The target is a bacterial ACT domain-containing protein.

Target sequence: MPRGNMIFFTNDDKPGVIGGIGTVLGKCNVNIAGMHLGRERQGGRALALLLVDDPVRTEVIEQVRKLANILSAKVVRV

Starting antibody Fv, numbered sequentially along each chain: VH: EVQLQQSGPELVKPGASVKISCKASGYTFTSYAINWVKQSHGKNLEWIGLIDPGNGDTRYNQKFKGKATLTVDKSSRTAYMELLSLTSEDSAVYYCARLNNKLLTMDVWGAGTTVTVSS VL: DIQMTQTTSSLSASLGDRVTISCRASQDIDLNLHWYQQKPDGTVNLLIFYVVFLQSGVPSRFSGSGSGTDYSLTISNLEQEDIATYFCQQIYSSPTTFGGGTKLEIK

A model of the two together, with the target as the first chain:
């Protein structure tokens, strides 16, 4: 059966957003296995899907949510 | 190239059974689940279930329990679906589709197998 | 089960048009939505996963949007090869379910 962990977040399309997330994940020792970036045509909202190797601790997702220009963030387990 | 090759069309009598095949190539067969999807009258898509070829585990849509049986043969890299006690409602095109386990997408589909139950 | 509804079953448009195909879920599916294209010969391709992300090889004229229960697929600058039936799929809960499809024709 498929196994994996994902962080799905939405953000304002501003410089530095991806860098900020990378810094939080790096500080928390979270390894990123893959990344998809997307943008809604109608809403202007940016979306990102991060594939990560291990279950994401609650404190990590809370730190991501505190970053500037992050509108929402959630962990999706499969 | 990743491919799923499905067996050819089937014309069967009501009450009979049919077993259709889906042969995988171009990737590691045991690493990706195989979904089966029914398409009725060229429109409605219904998920039947999936099988993990690594260990043979299955998951079924409750609607198809007792109707469909999913199996695999690892040595031939082939997934099978058997449909039992056929009625005219089973006439459809049946697809197999590989599950991308990272994204949970059906990223590669077979060409479909048409099953026609003559009534 | 979560019911997925594509109210428009058939849609006609001209080459170069922008078209939008709608998909509604019977409950909040929290962005767990994919789009598939079925060509007239029966070939099925994944187009978009998780609302907005284009599958490799899919032209940028395809885009998606939505949240909650309401989602859409937009095709800009319609081309002949876009003649197909388009299906949404929810993967929020088992069993995964599909919309009834929207058949796009070029007039």
């Amino acid at each position: 059966m498929p196994r994996g962990n994902m962080i799905f977040f939405t953000n304002d399309d501003k410089p530095g957003v991806i860098g900020g997330i990378g810094t939080v994940l790096g500080k928390c020792n979270v390894n990123i296995a893959g990344m998809h970036l997307g943008r809604e045509r109608q809403g202007g909202r940016a979306l990102a899907l991060l594939l990560v190797d291990d279950p994401v601790r609650t404190e990590v997702i809370e730190q991501v949510r505190k970053l500037a220009n992050i509108l929402s963030a959630k962990v999706v387990r499969v | 190239e990743v491919q799923l090759q499905q067996s050819g069309p089937e014309l069967v009598k009501p009450g009979a059974s049919v077993k259709i095949s889906c042969k995988a190539s171009g990737y590691t067969f045991t690493s990706y689940a195989i979904n089966w999807v029914k398409q009725s009258h060229g429109k409605n898509l219904e998920w039947i279930g999936l099988i993990d070829p690594g260990n043979g585990d299955t998951r079924y849509n409750q609607k198809f329990k007792g109707k469909a049986t999913l199996t695999v043969d690892k040595s031939s890299r082939t997934a099978y679906m058997e449909l039992l006690s056929l009625t005219s409602e089973d006439s459809a095109v049946y697809y197999c589709a590989r599950l991308n386990n990272k994204l949970l997408t059906m990223d590669v589909w077979g060409a479909g197998t048409t099953v026609t139950v003559s009534s | 089960d979560i019911q997925m509804t594509q109210t428009t079953s058939s849609l006609s448009a001209s080459l170069g048009d922008r078209v939008t195909i709608s998909c509604r879920a019977s409950q909040d599916i929290d962005l767990n939505l994919h789009w598939y294209q079925q060509k007239p010969d029966g070939t099925v391709n994944l187009l978009i996963f998780y609302v907005v992300f284009l599958q490799s090889g899919v032209p940028s004229r395809f885009s998606g949007s939505g949240s909650g229960t309401d989602y859409s697929l937009t095709i800009s600058n319609l081309e002949q090869e876009d003649i197909a039936t388009y299906f949404c799929q929810q993967i929020y809960s088992s069993p995964t379910t599909f919309g009834g499809g929207t058949k796009l024709e070029i007039k």

Every structure and every verdict on binding here comes from computational prediction, not from measurement.

## VL Phe49 to valine

With the starting design as the reference, what does valine in place of VL Phe49 do? This framework edit is predicted to be deleterious. Phe49 rests against the target's His36, and with valine the complex cannot be modelled with confidence. A short, branched side chain probably cannot reach as far as the ring does.

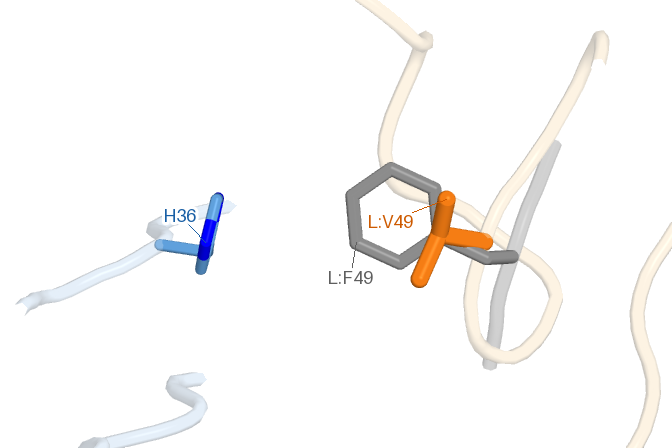
Valine in place of VL Phe49 beside the target's His36, with the old side chain gray, the new one orange and target residues blue. The close-ups each come from a single predicted structure, whose polar contacts are dashed; the text goes by what most predictions agree on, which may be fewer bonds.

## VL Asp30 to asparagine

How does asparagine in place of VL Asp30, in CDR-L1, fare? It is predicted to be neutral, and the reference stays. Asp30 lies against the target's Lys74, forming a salt bridge and a backbone hydrogen bond. The uncharged asparagine instead hydrogen-bonds to the backbone of the target's Val75.

Elsewhere, VL Tyr50 and Val52 gain contact with the target's Val76 and Phe8, respectively, while contacts with its Leu51 and Glu40 are lost. These changes may roughly cancel.

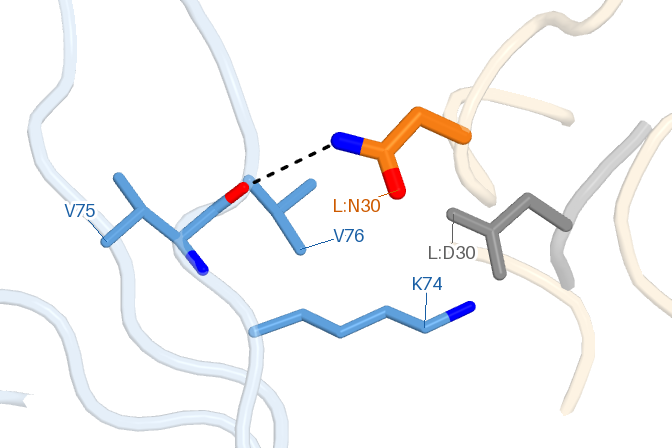
Asparagine in place of VL Asp30, with the target's Lys74, Val75 and Val76.

## VL Leu31 to threonine

What follows from threonine in place of VL Leu31, in CDR-L1? The variant is predicted to be deleterious. Leucine sits against the target's Phe8, whereas the threonine variant has no reliable placement. Being shorter and more polar, threonine is likely a poorer partner for that hydrophobic ring.

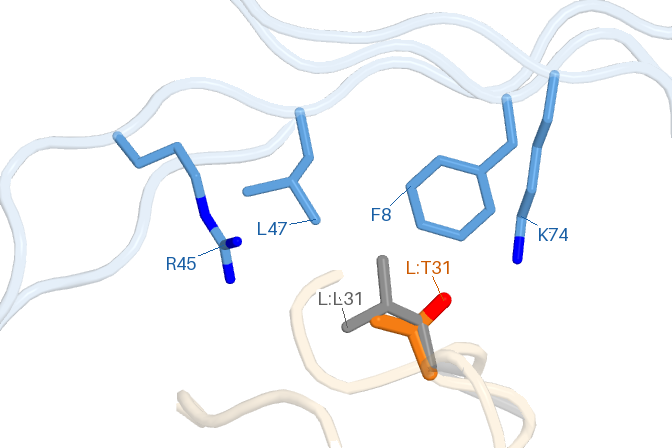
Threonine in place of VL Leu31, laid onto the reference pose, with the target's Phe8, Arg45, Leu47 and Lys74.

## VH Leu103 and VL Asn32

What happens with phenylalanine in place of VH Leu103, in CDR-H3, and threonine in place of VL Asn32, in CDR-L1? Together they are predicted to be deleterious. In the reference, Leu103 contacts the target's Leu51 and Asn32 only grazes its Lys74. The variant's binding mode is uncertain. The larger ring may fit poorly, but either edit could be responsible.

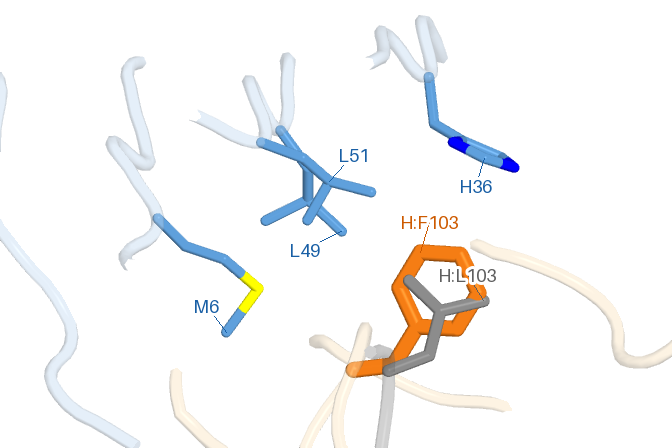
Phenylalanine in place of VH Leu103, with the target's Met6, His36, Leu49 and Leu51.

## VL Phe53 to tyrosine

What is the effect of tyrosine in place of VL Phe53, in CDR-L2? The edit is predicted to be deleterious. Phe53 nestles among the target's strands, touching Phe8, His36, Leu37, Gly38, Leu47, Ala48 and Leu49. Tyrosine adds only a hydroxyl, yet no dependable complex emerges. This largely hydrophobic site probably has little room for extra bulk, especially a polar group.

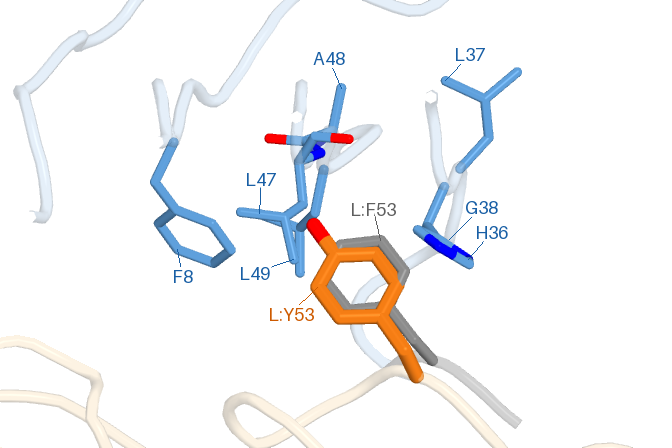
Tyrosine in place of VL Phe53, with the target's Phe8, His36 to Gly38 and Leu47 to Leu49.

## VH Asp52 and Leu103

How do arginine in place of VH Asp52, in CDR-H2, and threonine in place of VH Leu103 perform? This pair is predicted to be deleterious. Asp52 only brushes the target's Met1, while Leu103 lies against its Leu51, and the variant cannot be positioned reliably. One edit reverses a charge and the other removes hydrophobic surface. Leu103 may suit its site, but neither of its replacements is tested alone.

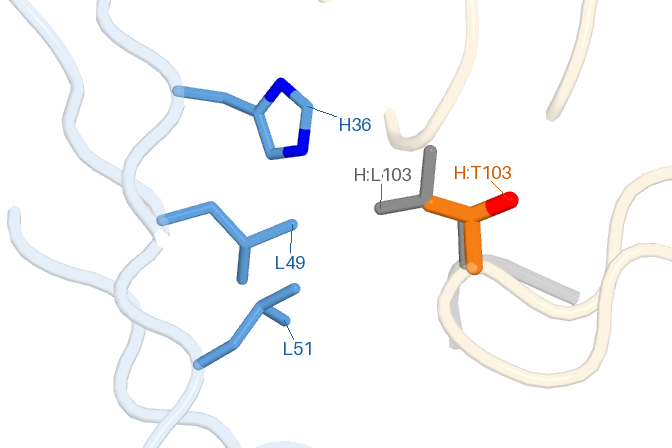
Threonine in place of VH Leu103, with the target's His36, Leu49 and Leu51.

## VH Leu104 to proline

What does proline in place of VH Leu104 do in CDR-H3? It is predicted to be beneficial, and this variant becomes the reference. Proline keeps leucine's contact with the target's Val78, while VH Lys102 and Leu103 lose theirs with its Leu51. The contacts alone do not explain the gain. Proline restricts the backbone and may hold the loop in a favorable shape.

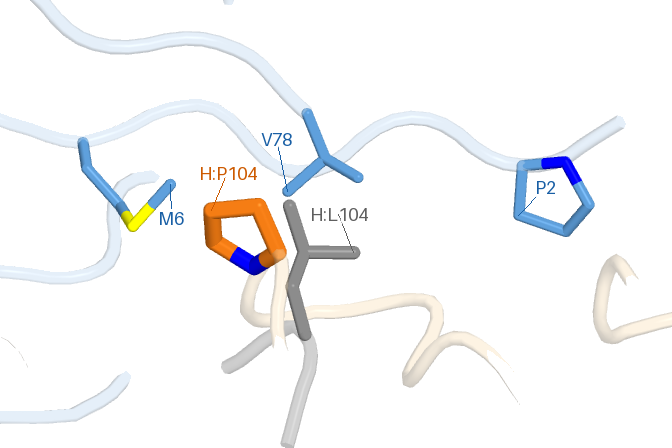
Proline in place of VH Leu104, with the target's Pro2, Met6 and Val78.

## VL Phe49 to isoleucine

How does isoleucine in place of VL Phe49 compare? The edit is predicted to be strongly deleterious. In the current reference, Phe49 touches both His36 and Leu49 of the target, and with isoleucine the pose becomes uncertain. Alongside the valine result, this suggests that hydrophobicity is not enough here: the reach and flat face of the ring seem to matter.

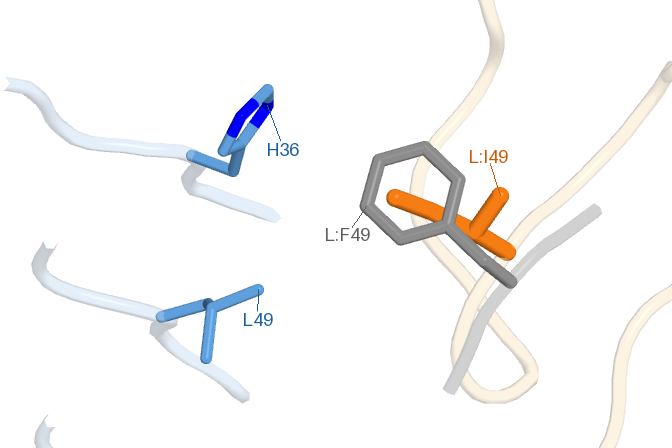
Isoleucine in place of VL Phe49, with the target's His36 and Leu49.

## VH Ala33 to glycine

What comes of glycine in place of VH Ala33, in CDR-H1? The change is predicted to be neutral, so alanine stays. Either residue makes only glancing contact with the target's Met1, which suggests that the methyl group contributes little.

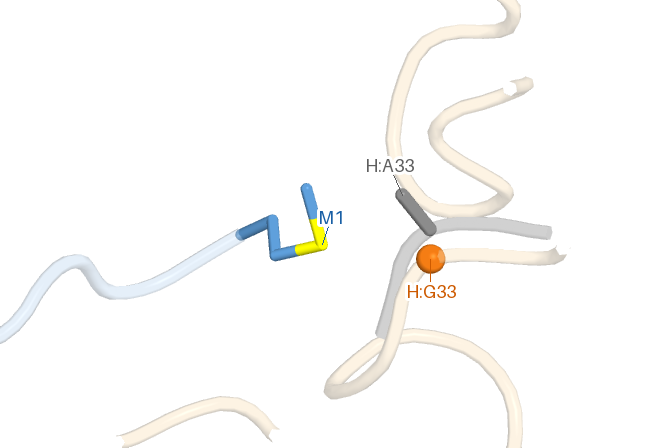
Glycine in place of VH Ala33, with the target's Met1.

## VH Asn101 and VL Tyr50

What about glycine in place of VH Asn101, in CDR-H3, with phenylalanine in place of VL Tyr50, in CDR-L2? The combination is predicted to be beneficial, and both edits enter the reference. Asn101 only skims the target's Pro2, Arg3, Gly4 and Val78, whereas Gly101 forms a backbone-to-backbone hydrogen bond with its Gly4. Losing the side chain may let the two backbones approach.

VL Phe50 keeps tyrosine's contacts with the target's Phe8 and Leu49, hydrophobic neighbors that have little use for a hydroxyl. The credit cannot be divided between the edits.

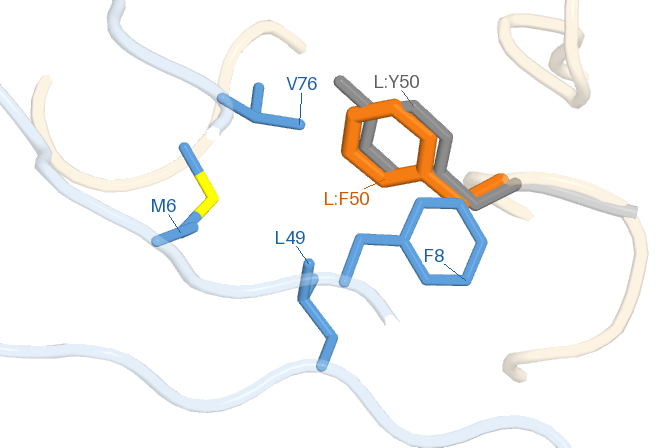
Phenylalanine in place of VL Tyr50, with the target's Met6, Phe8, Leu49 and Val76.

## VL Phe53 to tryptophan

What does tryptophan in place of VL Phe53 bring? It is predicted to be strongly deleterious. Phenylalanine still sits among the target's Phe8, His36 to Gly38 and Leu47 to Leu49, but the tryptophan variant yields no trustworthy arrangement. Both larger aromatics fare badly, consistent with a site that phenylalanine already fills.

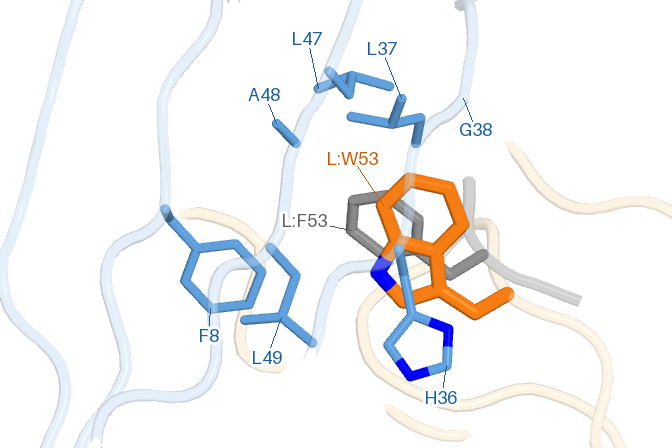
Tryptophan in place of VL Phe53, with the target's Phe8, His36 to Gly38 and Leu47 to Leu49.

## VH Tyr32 to histidine

How does the design respond to histidine in place of VH Tyr32, in CDR-H1? This edit is predicted to be beneficial and is carried forward. Tyrosine and histidine alike make only marginal contact with the target's Met1, so the contacts leave the improvement unexplained.

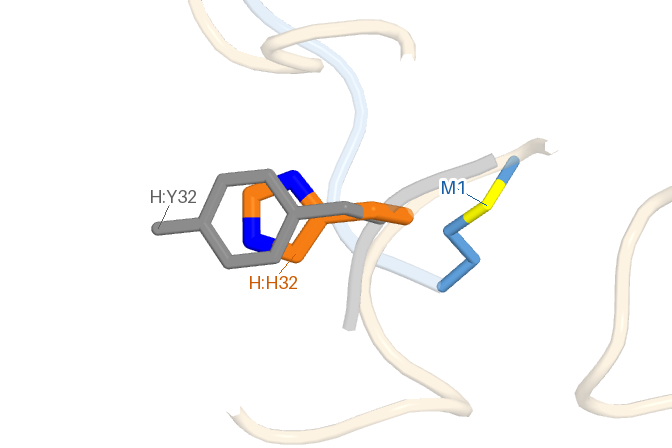
Histidine in place of VH Tyr32, with the target's Met1.

## VL Asn32 and Tyr92

What results from aspartate in place of VL Asn32 and arginine in place of VL Tyr92, in CDR-L3? Jointly they are predicted to be beneficial, and the reference takes both. Asn32 by now hydrogen-bonds to the target's Lys74, and aspartate turns that link into a salt bridge.

Tyr92 has no consistent contact with the target, while Arg92 puts a positive charge near the same lysine, which would ordinarily repel. The salt bridge plausibly outweighs this, although neither edit is tested separately.

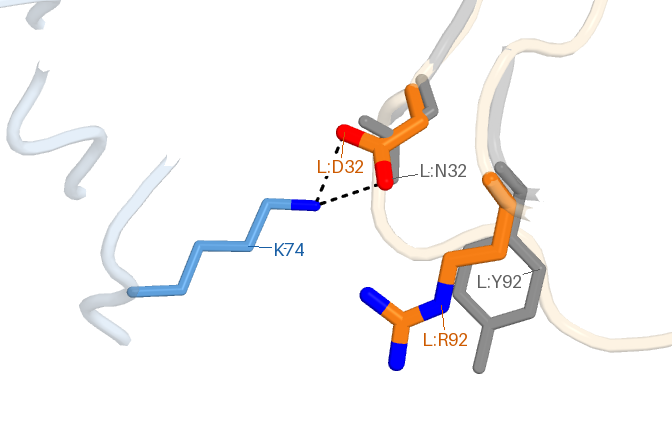
Aspartate in place of VL Asn32 and arginine in place of VL Tyr92, with the target's Lys74.

## VL Phe50 to isoleucine

Where does isoleucine in place of VL Phe50 leave the design? The variant is predicted to be strongly deleterious. Phe50 now spans the target's Phe8, Leu49 and Val76, but isoleucine retains only Phe8. The smaller, branched side chain apparently cannot cover the same hydrophobic patch.

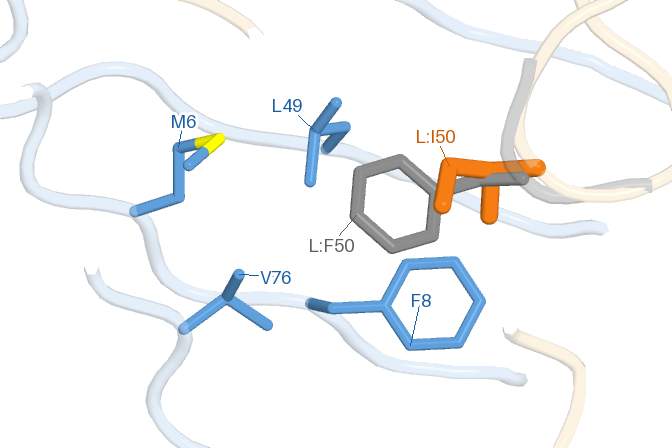
Isoleucine in place of VL Phe50, with the target's Met6, Phe8, Leu49 and Val76.

## VL Phe50 and Phe53

What do asparagine in place of VL Phe50 and leucine in place of VL Phe53 do together? They are predicted to be strongly deleterious. Asn50 keeps the target's Phe8 but loses its Leu49 and Val76. Leu53 holds on to the target's His36, Leu37 and Leu49 but gives up Phe8, Leu47 and Ala48.

New contacts from VH Leu103, VL Val52 and VL Ser63, to the target's His36, Gly38 and Arg41 respectively, do not compensate. Reduced hydrophobic packing is the likely cause, though each edit's share is unknown.

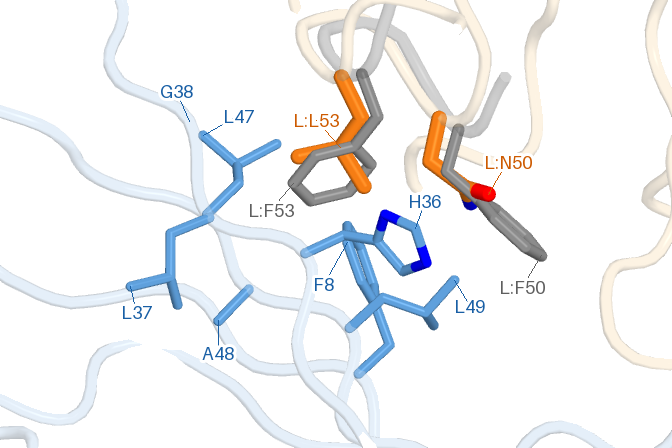
Leucine in place of VL Phe53 and asparagine in place of VL Phe50, with the target's Phe8, His36 to Gly38 and Leu47 to Leu49.

## The resulting design

The best design overall carries VH His32, Gly101 and Pro104 with VL Asp32, Phe50 and Arg92. It is predicted to be far better than the start, and its interface is modelled with confidence.

Final sequence: VH: EVQLQQSGPELVKPGASVKISCKASGYTFTSHAINWVKQSHGKNLEWIGLIDPGNGDTRYNQKFKGKATLTVDKSSRTAYMELLSLTSEDSAVYYCARLNGKLPTMDVWGAGTTVTVSS VL: DIQMTQTTSSLSASLGDRVTISCRASQDIDLDLHWYQQKPDGTVNLLIFFVVFLQSGVPSRFSGSGSGTDYSLTISNLEQEDIATYFCQQIRSSPTTFGGGTKLEIK

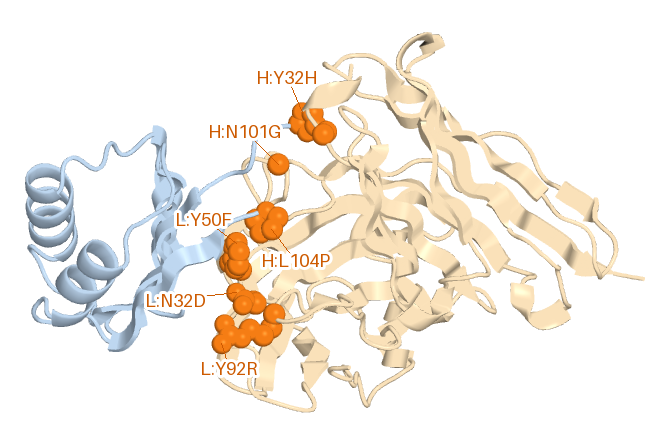
The whole final complex, with the target pale blue, the binder pale orange and side chains that differ from the start as orange spheres.

## What the target wants

The predictions favor phenylalanines at VL 49, 50 and 53, covering the target's strands around Phe8, His36, Leu47, Leu49 and Val76. VL Leu31 and Val52 extend this hydrophobic surface. At its edge, the target's Lys74 pairs with VL Asp30 and Asp32, although asparagine is tolerated at VL 30. The framework helps too, with VL Gly66 hydrogen-bonding through its backbone to the target's Glu40 and Arg45.

In CDR-H3, the favored design has proline at VH 104 against the target's Met6 and Val78, and glycine at VH 101 bonding to the backbone of its Gly4. Histidine is preferred to tyrosine at VH 32, for unclear reasons.

The predictions argue against branched aliphatic side chains at VL 49 or 50, rings larger than phenylalanine at VL 53, and a small polar residue such as threonine at VL 31.